# Binding the strands and short helices of FliW

A tryptophan sits on a strand of the bacterial flagellar assembly factor FliW, among aromatic and aliphatic side chains. An arginine and several acidic residues give other parts of the site a more polar character. FliW is the target here, and its partner is an 87-residue helical minibinder.

Target sequence: MIIEETAPAQPEITSGRVFTFPVGIPGFEEYTKFCVYHKEENGVYAWWLESIAEPTITFTLVDPTVYDLHYELRLSDEEQQILQADNAETCAVFMMLSKKDEDGSGSTKLSANIAGPLVINLESQMGMQKVITGNSGSVSVIEN

Starting binder sequence: GKSPFRISNEITKEKAKILLKEIEKPEVAKNFKKKDYKKAKKAAKNVIEGKDEKESRKKIKKILKKLKKENPNKASGDLAFIFLILL

The predicted pose of the binder on its target:
Amino acid sequence: MIIEETAPAQPEITSGRVFTFPVGIPGFEEYTKFCVYHKEENGVYAWWLESIAEPTITFTLVDPTVYDLHYELRLSDEEQQILQADNAETCAVFMMLSKKDEDGSGSTKLSANIAGPLVINLESQMGMQKVITGNSGSVSVIEN
Amino acid sequence: GKSPFRISNEITKEKAKILLKEIEKPEVAKNFKKKDYKKAKKAAKNVIEGKDEKESRKKIKKILKKLKKENPNKASGDLAFIFLILL
Repeated sequence: MIIEETAPAQPEITSGRVFTFPVGIPGFEEYTKFCVYHKEENGVYAWWLESIAEPTITFTLVDPTVYDLHYELRLSDEEQQILQADNAETCAVFMMLSKKDEDGSGSTKLSANIAGPLVINLESQMGMQKVITGNSGSVSVIEN
Repeated sequence: GKSPFRISNEITKEKAKILLKEIEKPEVAKNFKKKDYKKAKKAAKNVIEGKDEKESRKKIKKILKKLKKENPNKASGDLAFIFLILL
């Protein structure tokens, strides 16, 4: 009765669509594989990257247009190789929010990195964080 | 100079090809109402073929946003992935 394995929670841990960050995300370089989930909270719709190796490592991805922001990014040859991107048309740009834990406080704050969006190639399922420097990209406000 | 490798948040031909492939997976297809499924597939084919692209992109966005609202809980795998095409 006790060892019937009808109680294991392993089937509830989904290893859904896996995205690979070959060089990792700055500050979290040891975590290279993530599952994606979507969620809605308080009328805001977002995506959630969760590290396969350490599920407490999570990032929230938000559509920049929700904040009236538009990214225009130039990818170097190296960045295109990391993303396995032959074509910009398969790539998407997300604004990334990360938890800012203040040393074990019960309060969690989400920090937006406007200058470091995530780029994901939807075809290869490769991703990277692109830190915008010099003329490698721009962010502008949409006045729609 | 050479055209830059520029990323946009438009539903491109390549994203429409991805959508068409993913929408046929059972775990994705089962979430659509029949009429919306047919409309989304047709619109994706139109974008790929360069037909009525603006109207077809608008239709895809409308259908996917509706589906996203109808699935507010954490969804994993193929369903969560298809919502990324909105970007």

All structures and outcomes are computed predictions, and none has been tested by experiment. Each trial mutates the current lead, the best design up to that point, and is judged against it.

## The N-terminal loop and the helical faces

In the first trial, R6P is predicted to preserve affinity. Binder Arg6, in the N-terminal loop, forms a salt bridge with target Glu72, whereas proline only grazes target Leu73 and Ala88. The bridge appears dispensable, but nothing is gained, and the starting design remains the current lead.

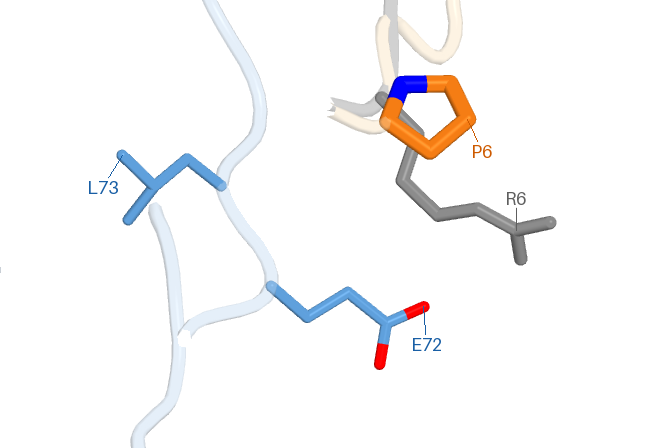
R6P beside target Glu72 and Leu73, with the old side chain in gray, the new one in orange and target residues in blue. In every panel, a dashed line is a polar contact in that particular model; some don't hold up in repeat predictions, and the text doesn't count them.

The I18Y/L87M variant is modelled as a worse binder than the current lead. In binder helix 1, Ile18 rests against target Thr90, Leu122 and Glu123, and tyrosine keeps only Glu123. At the binder's C terminus, Met87 retains leucine's contacts with target Asp63 and Phe94, adding Trp47 and a backbone hydrogen bond to Val93. Lost packing at position 18 may outweigh these gains, though this trial cannot separate the mutations. Both are dropped.

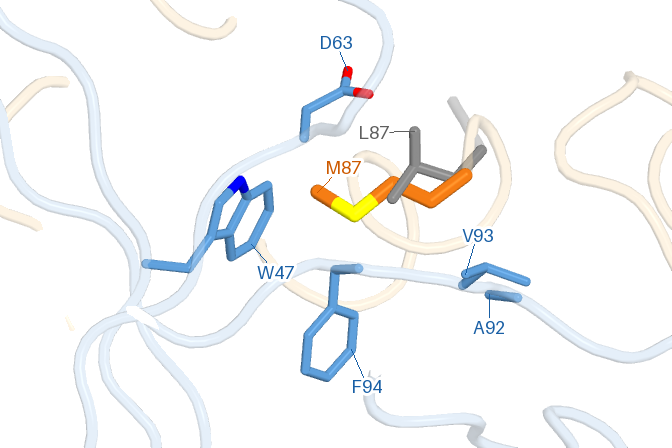
L87M with target Trp47, Asp63, Val93 and Phe94.

With F81L, predicted binding deteriorates. Phe81, in binder helix 5, spans target Arg17, Phe19 and Leu122, while leucine reaches only Leu122. The salt bridge from binder Glu22 to target Arg17 also disappears, suggesting that the ring helps hold the arginine in place.

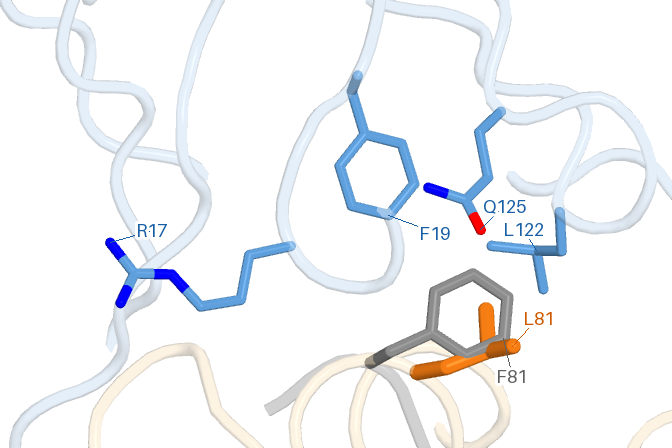
F81L with target Arg17, Phe19, Leu122 and Gln125.

F5N/A75K brings a large gain in predicted affinity and becomes the current lead. Binder Phe5 lies against target Leu75, Gln80 and the stretch from Ala85 to Ala88. Asparagine trades this packing for contact with target Arg74 and keeps the backbone hydrogen bond to Leu75. Nearby, binder Pro4 gains a backbone hydrogen bond with target Ala88, and binder Asn9 bonds to target His70.

In the loop before helix 5, binder Lys75 loses the backbone hydrogen bond that alanine makes with target His38. A better seated N-terminal loop is thus a plausible source of the gain, but neither mutation is tested alone.

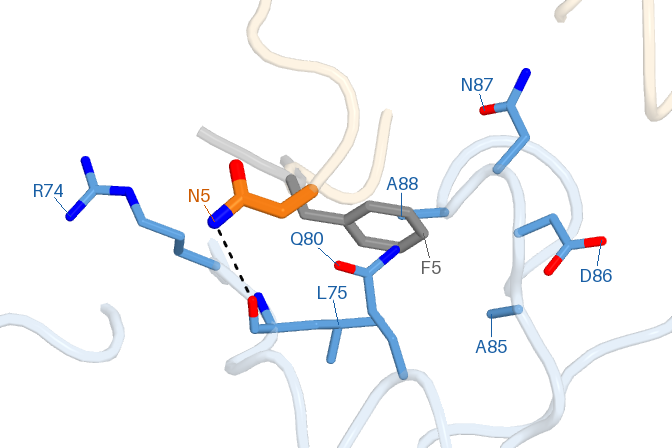
F5N with target Arg74, Leu75, Gln80 and Ala85 through Ala88.

## Helix 5 beside Trp47

F83M is predicted to lower affinity. Both side chains at this helix 5 position meet target His38 and Trp47, so the partners alone do not explain the loss. A flat, rigid phenyl ring may suit these aromatic neighbours better than a flexible thioether does.

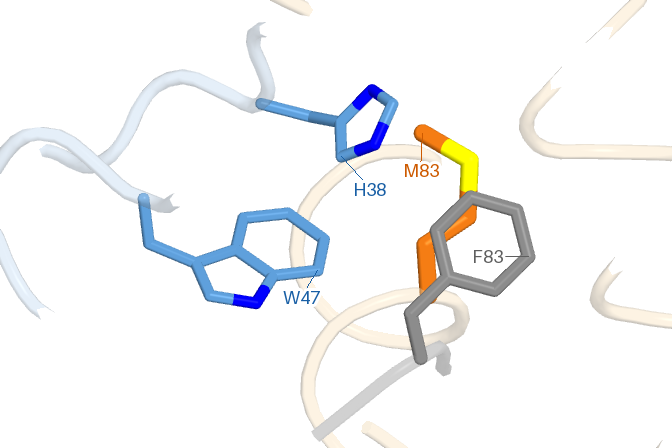
F83M with target His38 and Trp47.

## The polar edge near Glu89 and Arg74

The E14I variant is expected to bind far worse than the current lead. Glu14, in binder helix 1, lies along target Asn87, Glu89 and Thr90, and isoleucine loses the Glu89 contact. Hydrogen bonds from binder Thr12 to the target's Glu89 backbone and from binder Asn9 to target His70 also vanish. A branched hydrocarbon probably fits this polar edge poorly and shifts the adjoining loop.

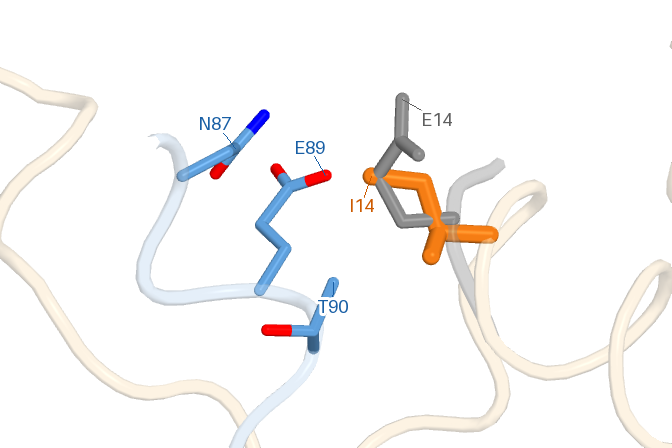
E14I with target Asn87, Glu89 and Thr90.

With E14Q, computed binding deteriorates. Glutamine keeps the same target partners as glutamate, although binder Ile7 loses touch with target Leu73. The local contacts offer no clear cause. Taken with isoleucine, the result suggests that shape and polarity recover part of what glutamate supplies, and that its charge may matter too.

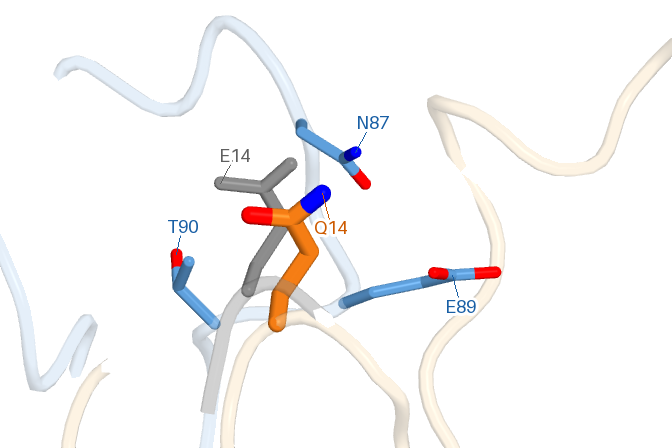
E14Q with target Asn87, Glu89 and Thr90.

N5D leads to a large loss of predicted affinity. Like asparagine, binder Asp5 touches target Arg74 and makes a backbone hydrogen bond with Leu75, so its own contacts leave the loss unexplained. Farther off, binder Phe81 and Leu84 part from target Gln125 and Leu122, respectively. Added negative charge may be costly here against a generally acidic target, despite the neighbouring arginine.

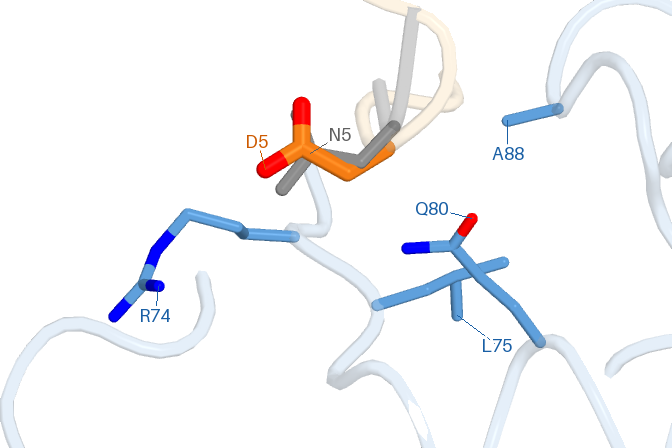
N5D with target Arg74, Leu75, Gln80 and Ala88.

## The pocket of Phe19, Trp47 and Leu122

L84Y is predicted to lower affinity sharply. Leu84, in binder helix 5, nestles among target Phe19, Trp47 and Leu122, and tyrosine additionally reaches Val36 and Phe94. More contact need not mean a better fit: the rigid ring may crowd the pocket, or bury its hydroxyl without a partner.

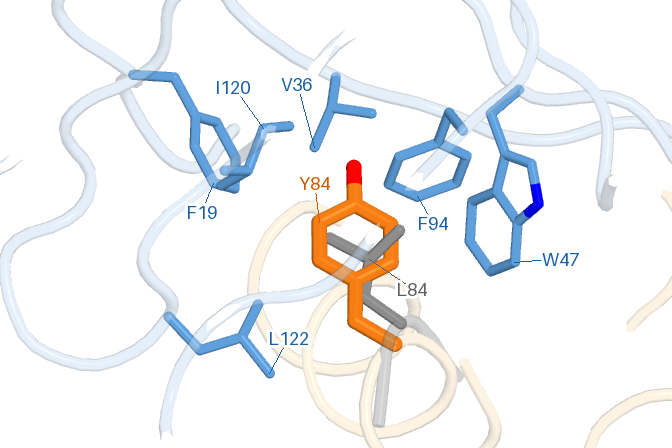
L84Y with target Phe19, Val36, Trp47, Phe94 and Leu122.

The L84M variant is modelled as a better binder than the current lead and replaces it. Methionine keeps leucine's partners and extends to target Phe94. Since tyrosine also reaches that residue, the likely advantage lies in doing so with a slender, nonpolar chain that can bend to the pocket.

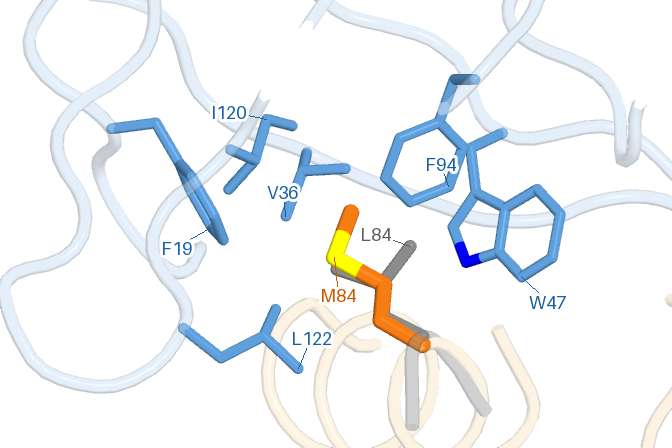
L84M with target Phe19, Trp47, Phe94 and Leu122.

## Contacts at His38 and Cys91

With K68Q, predicted binding holds steady. Lys68, in binder helix 4, leans on target Tyr45. Glutamine does likewise and adds packing and a hydrogen bond with target His38. The new bond may merely repay the cost of displacing water, and the current lead keeps its lysine.

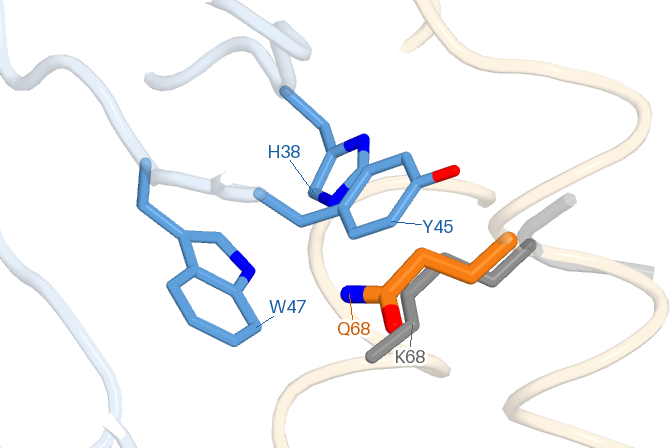
K68Q with target His38, Tyr45 and Trp47.

K15G produces a large loss of predicted affinity. Lys15, in binder helix 1, donates a hydrogen bond to the backbone of target Cys91. The glycine variant cannot be placed reliably on the target, so its contacts are unknown. Removing the side chain could both cost that anchor and loosen the helix.

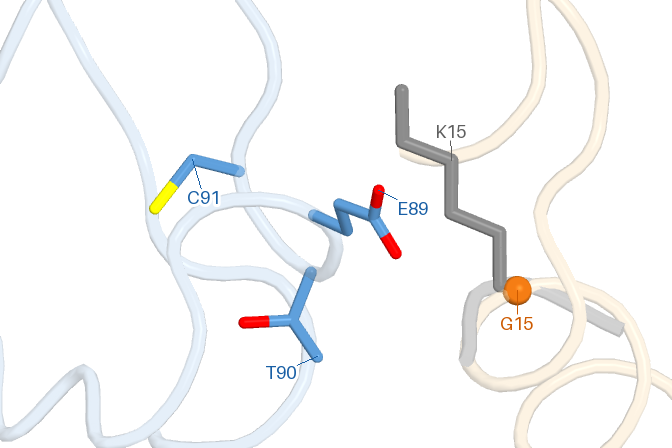
K15G, laid onto the earlier design's pose, with target Glu89, Thr90 and Cys91.

K75V is predicted to enhance affinity and is carried forward. Binder Lys75 only brushes target Tyr37. Valine packs against target His38 and restores the backbone hydrogen bond seen with the original alanine, while binder Lys74 and Ser76 settle against target Tyr37. Valine's preference for an extended backbone may help align this loop with the target strand.

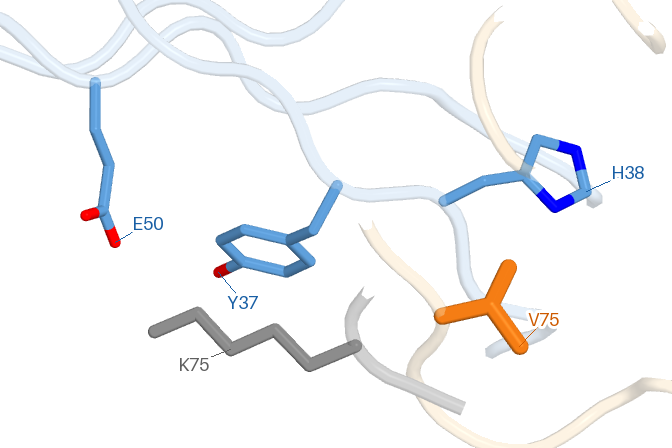
K75V with target Tyr37, His38 and Glu50.

## The surface around Arg17 and Leu122

The F81S variant is expected to bind about as well as the current lead, which stays unchanged. Serine gives up the ring's packing with target Phe19 and Leu122 but still touches Arg17 and forms a hydrogen bond with it. Leucine, tried in an earlier design, loses that arginine and fares worse, so engaging it may matter more than hydrophobic bulk.

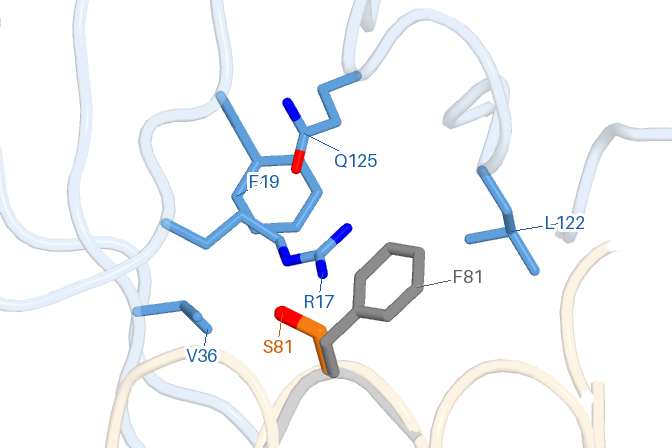
F81S with target Arg17, Phe19 and Leu122.

With F81Y, computed binding holds steady. Tyrosine preserves the contacts with target Arg17, Phe19 and Leu122 and adds a hydrogen bond to the Leu122 backbone, while binder Ile18 slips off target Thr90. The result again fits a need to engage the arginine, and phenylalanine is retained.

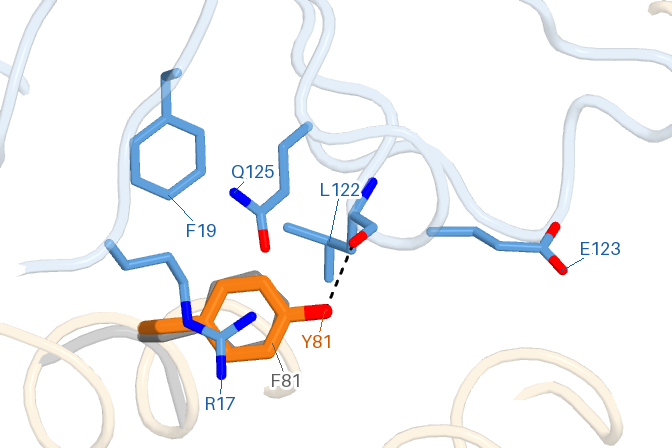
F81Y with target Arg17, Phe19, Leu122 and Glu123.

I18Y on its own gives a large loss of predicted affinity. Binder Ile18 fits against target Thr90, Leu122 and Glu123, but no trustworthy arrangement emerges for the tyrosine variant. The ring may be too bulky for this space, which would also fit the earlier result for I18Y/L87M.

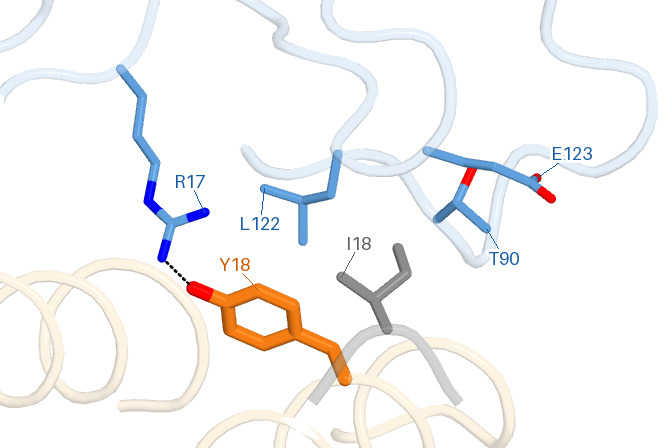
I18Y, laid onto the earlier design's pose, with target Arg17, Thr90, Leu122 and Glu123.

## Helix 4 against Tyr45

K68M is predicted to preserve affinity and is not adopted. In the current lead, binder Lys68 lies against target His38 and Tyr45, as does methionine. With glutamine also tolerated, this position seems to use the length of its side chain more than its charge.

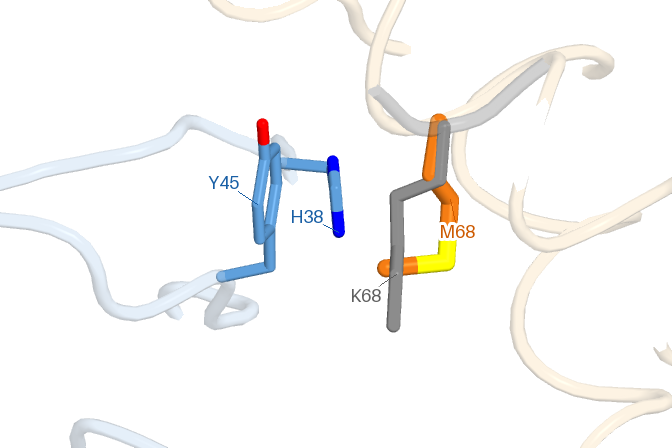
K68M with target His38 and Tyr45.

## The interface as a whole

The best design overall comes from the K75V trial and differs from the start by F5N/A75V/L84M. It is predicted to bind far better than the starting design, and its interface is modelled with confidence.

Final binder sequence: GKSPNRISNEITKEKAKILLKEIEKPEVAKNFKKKDYKKAKKAAKNVIEGKDEKESRKKIKKILKKLKKENPNKVSGDLAFIFMILL

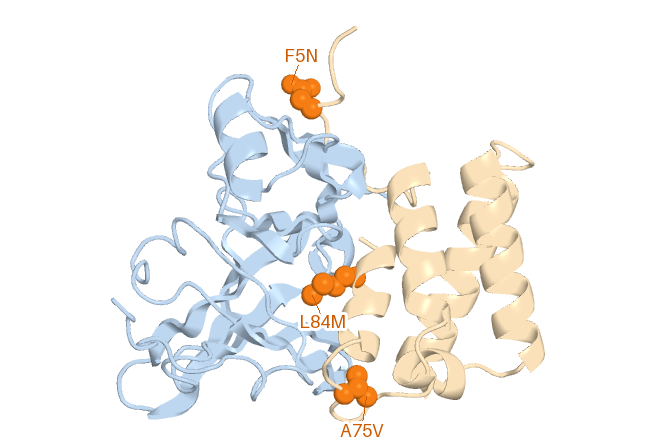
The whole final complex, with the target in pale blue, the binder in pale orange and side chains that differ from the start as orange spheres.

The predictions favor a binder whose helix 5 covers the aromatic surface around target Trp47, with phenylalanine at binder position 83 and flexible, nonpolar methionine at 84. Position 81 accepts phenylalanine, tyrosine or serine, all of which engage target Arg17. In binder helix 1, the preference is for glutamate at 14, lysine at 15 and compact, hydrophobic isoleucine at 18.

The favored loops make backbone hydrogen bonds to the target, through neutral asparagine at binder position 5 and valine at 75. Positions 6 and 68 tolerate the replacements tried. The predictions argue most strongly against tyrosine at 18 or 84, aspartate at 5, isoleucine at 14 and glycine at 15, and they also disfavor glutamine at 14, leucine at 81 and methionine at 83.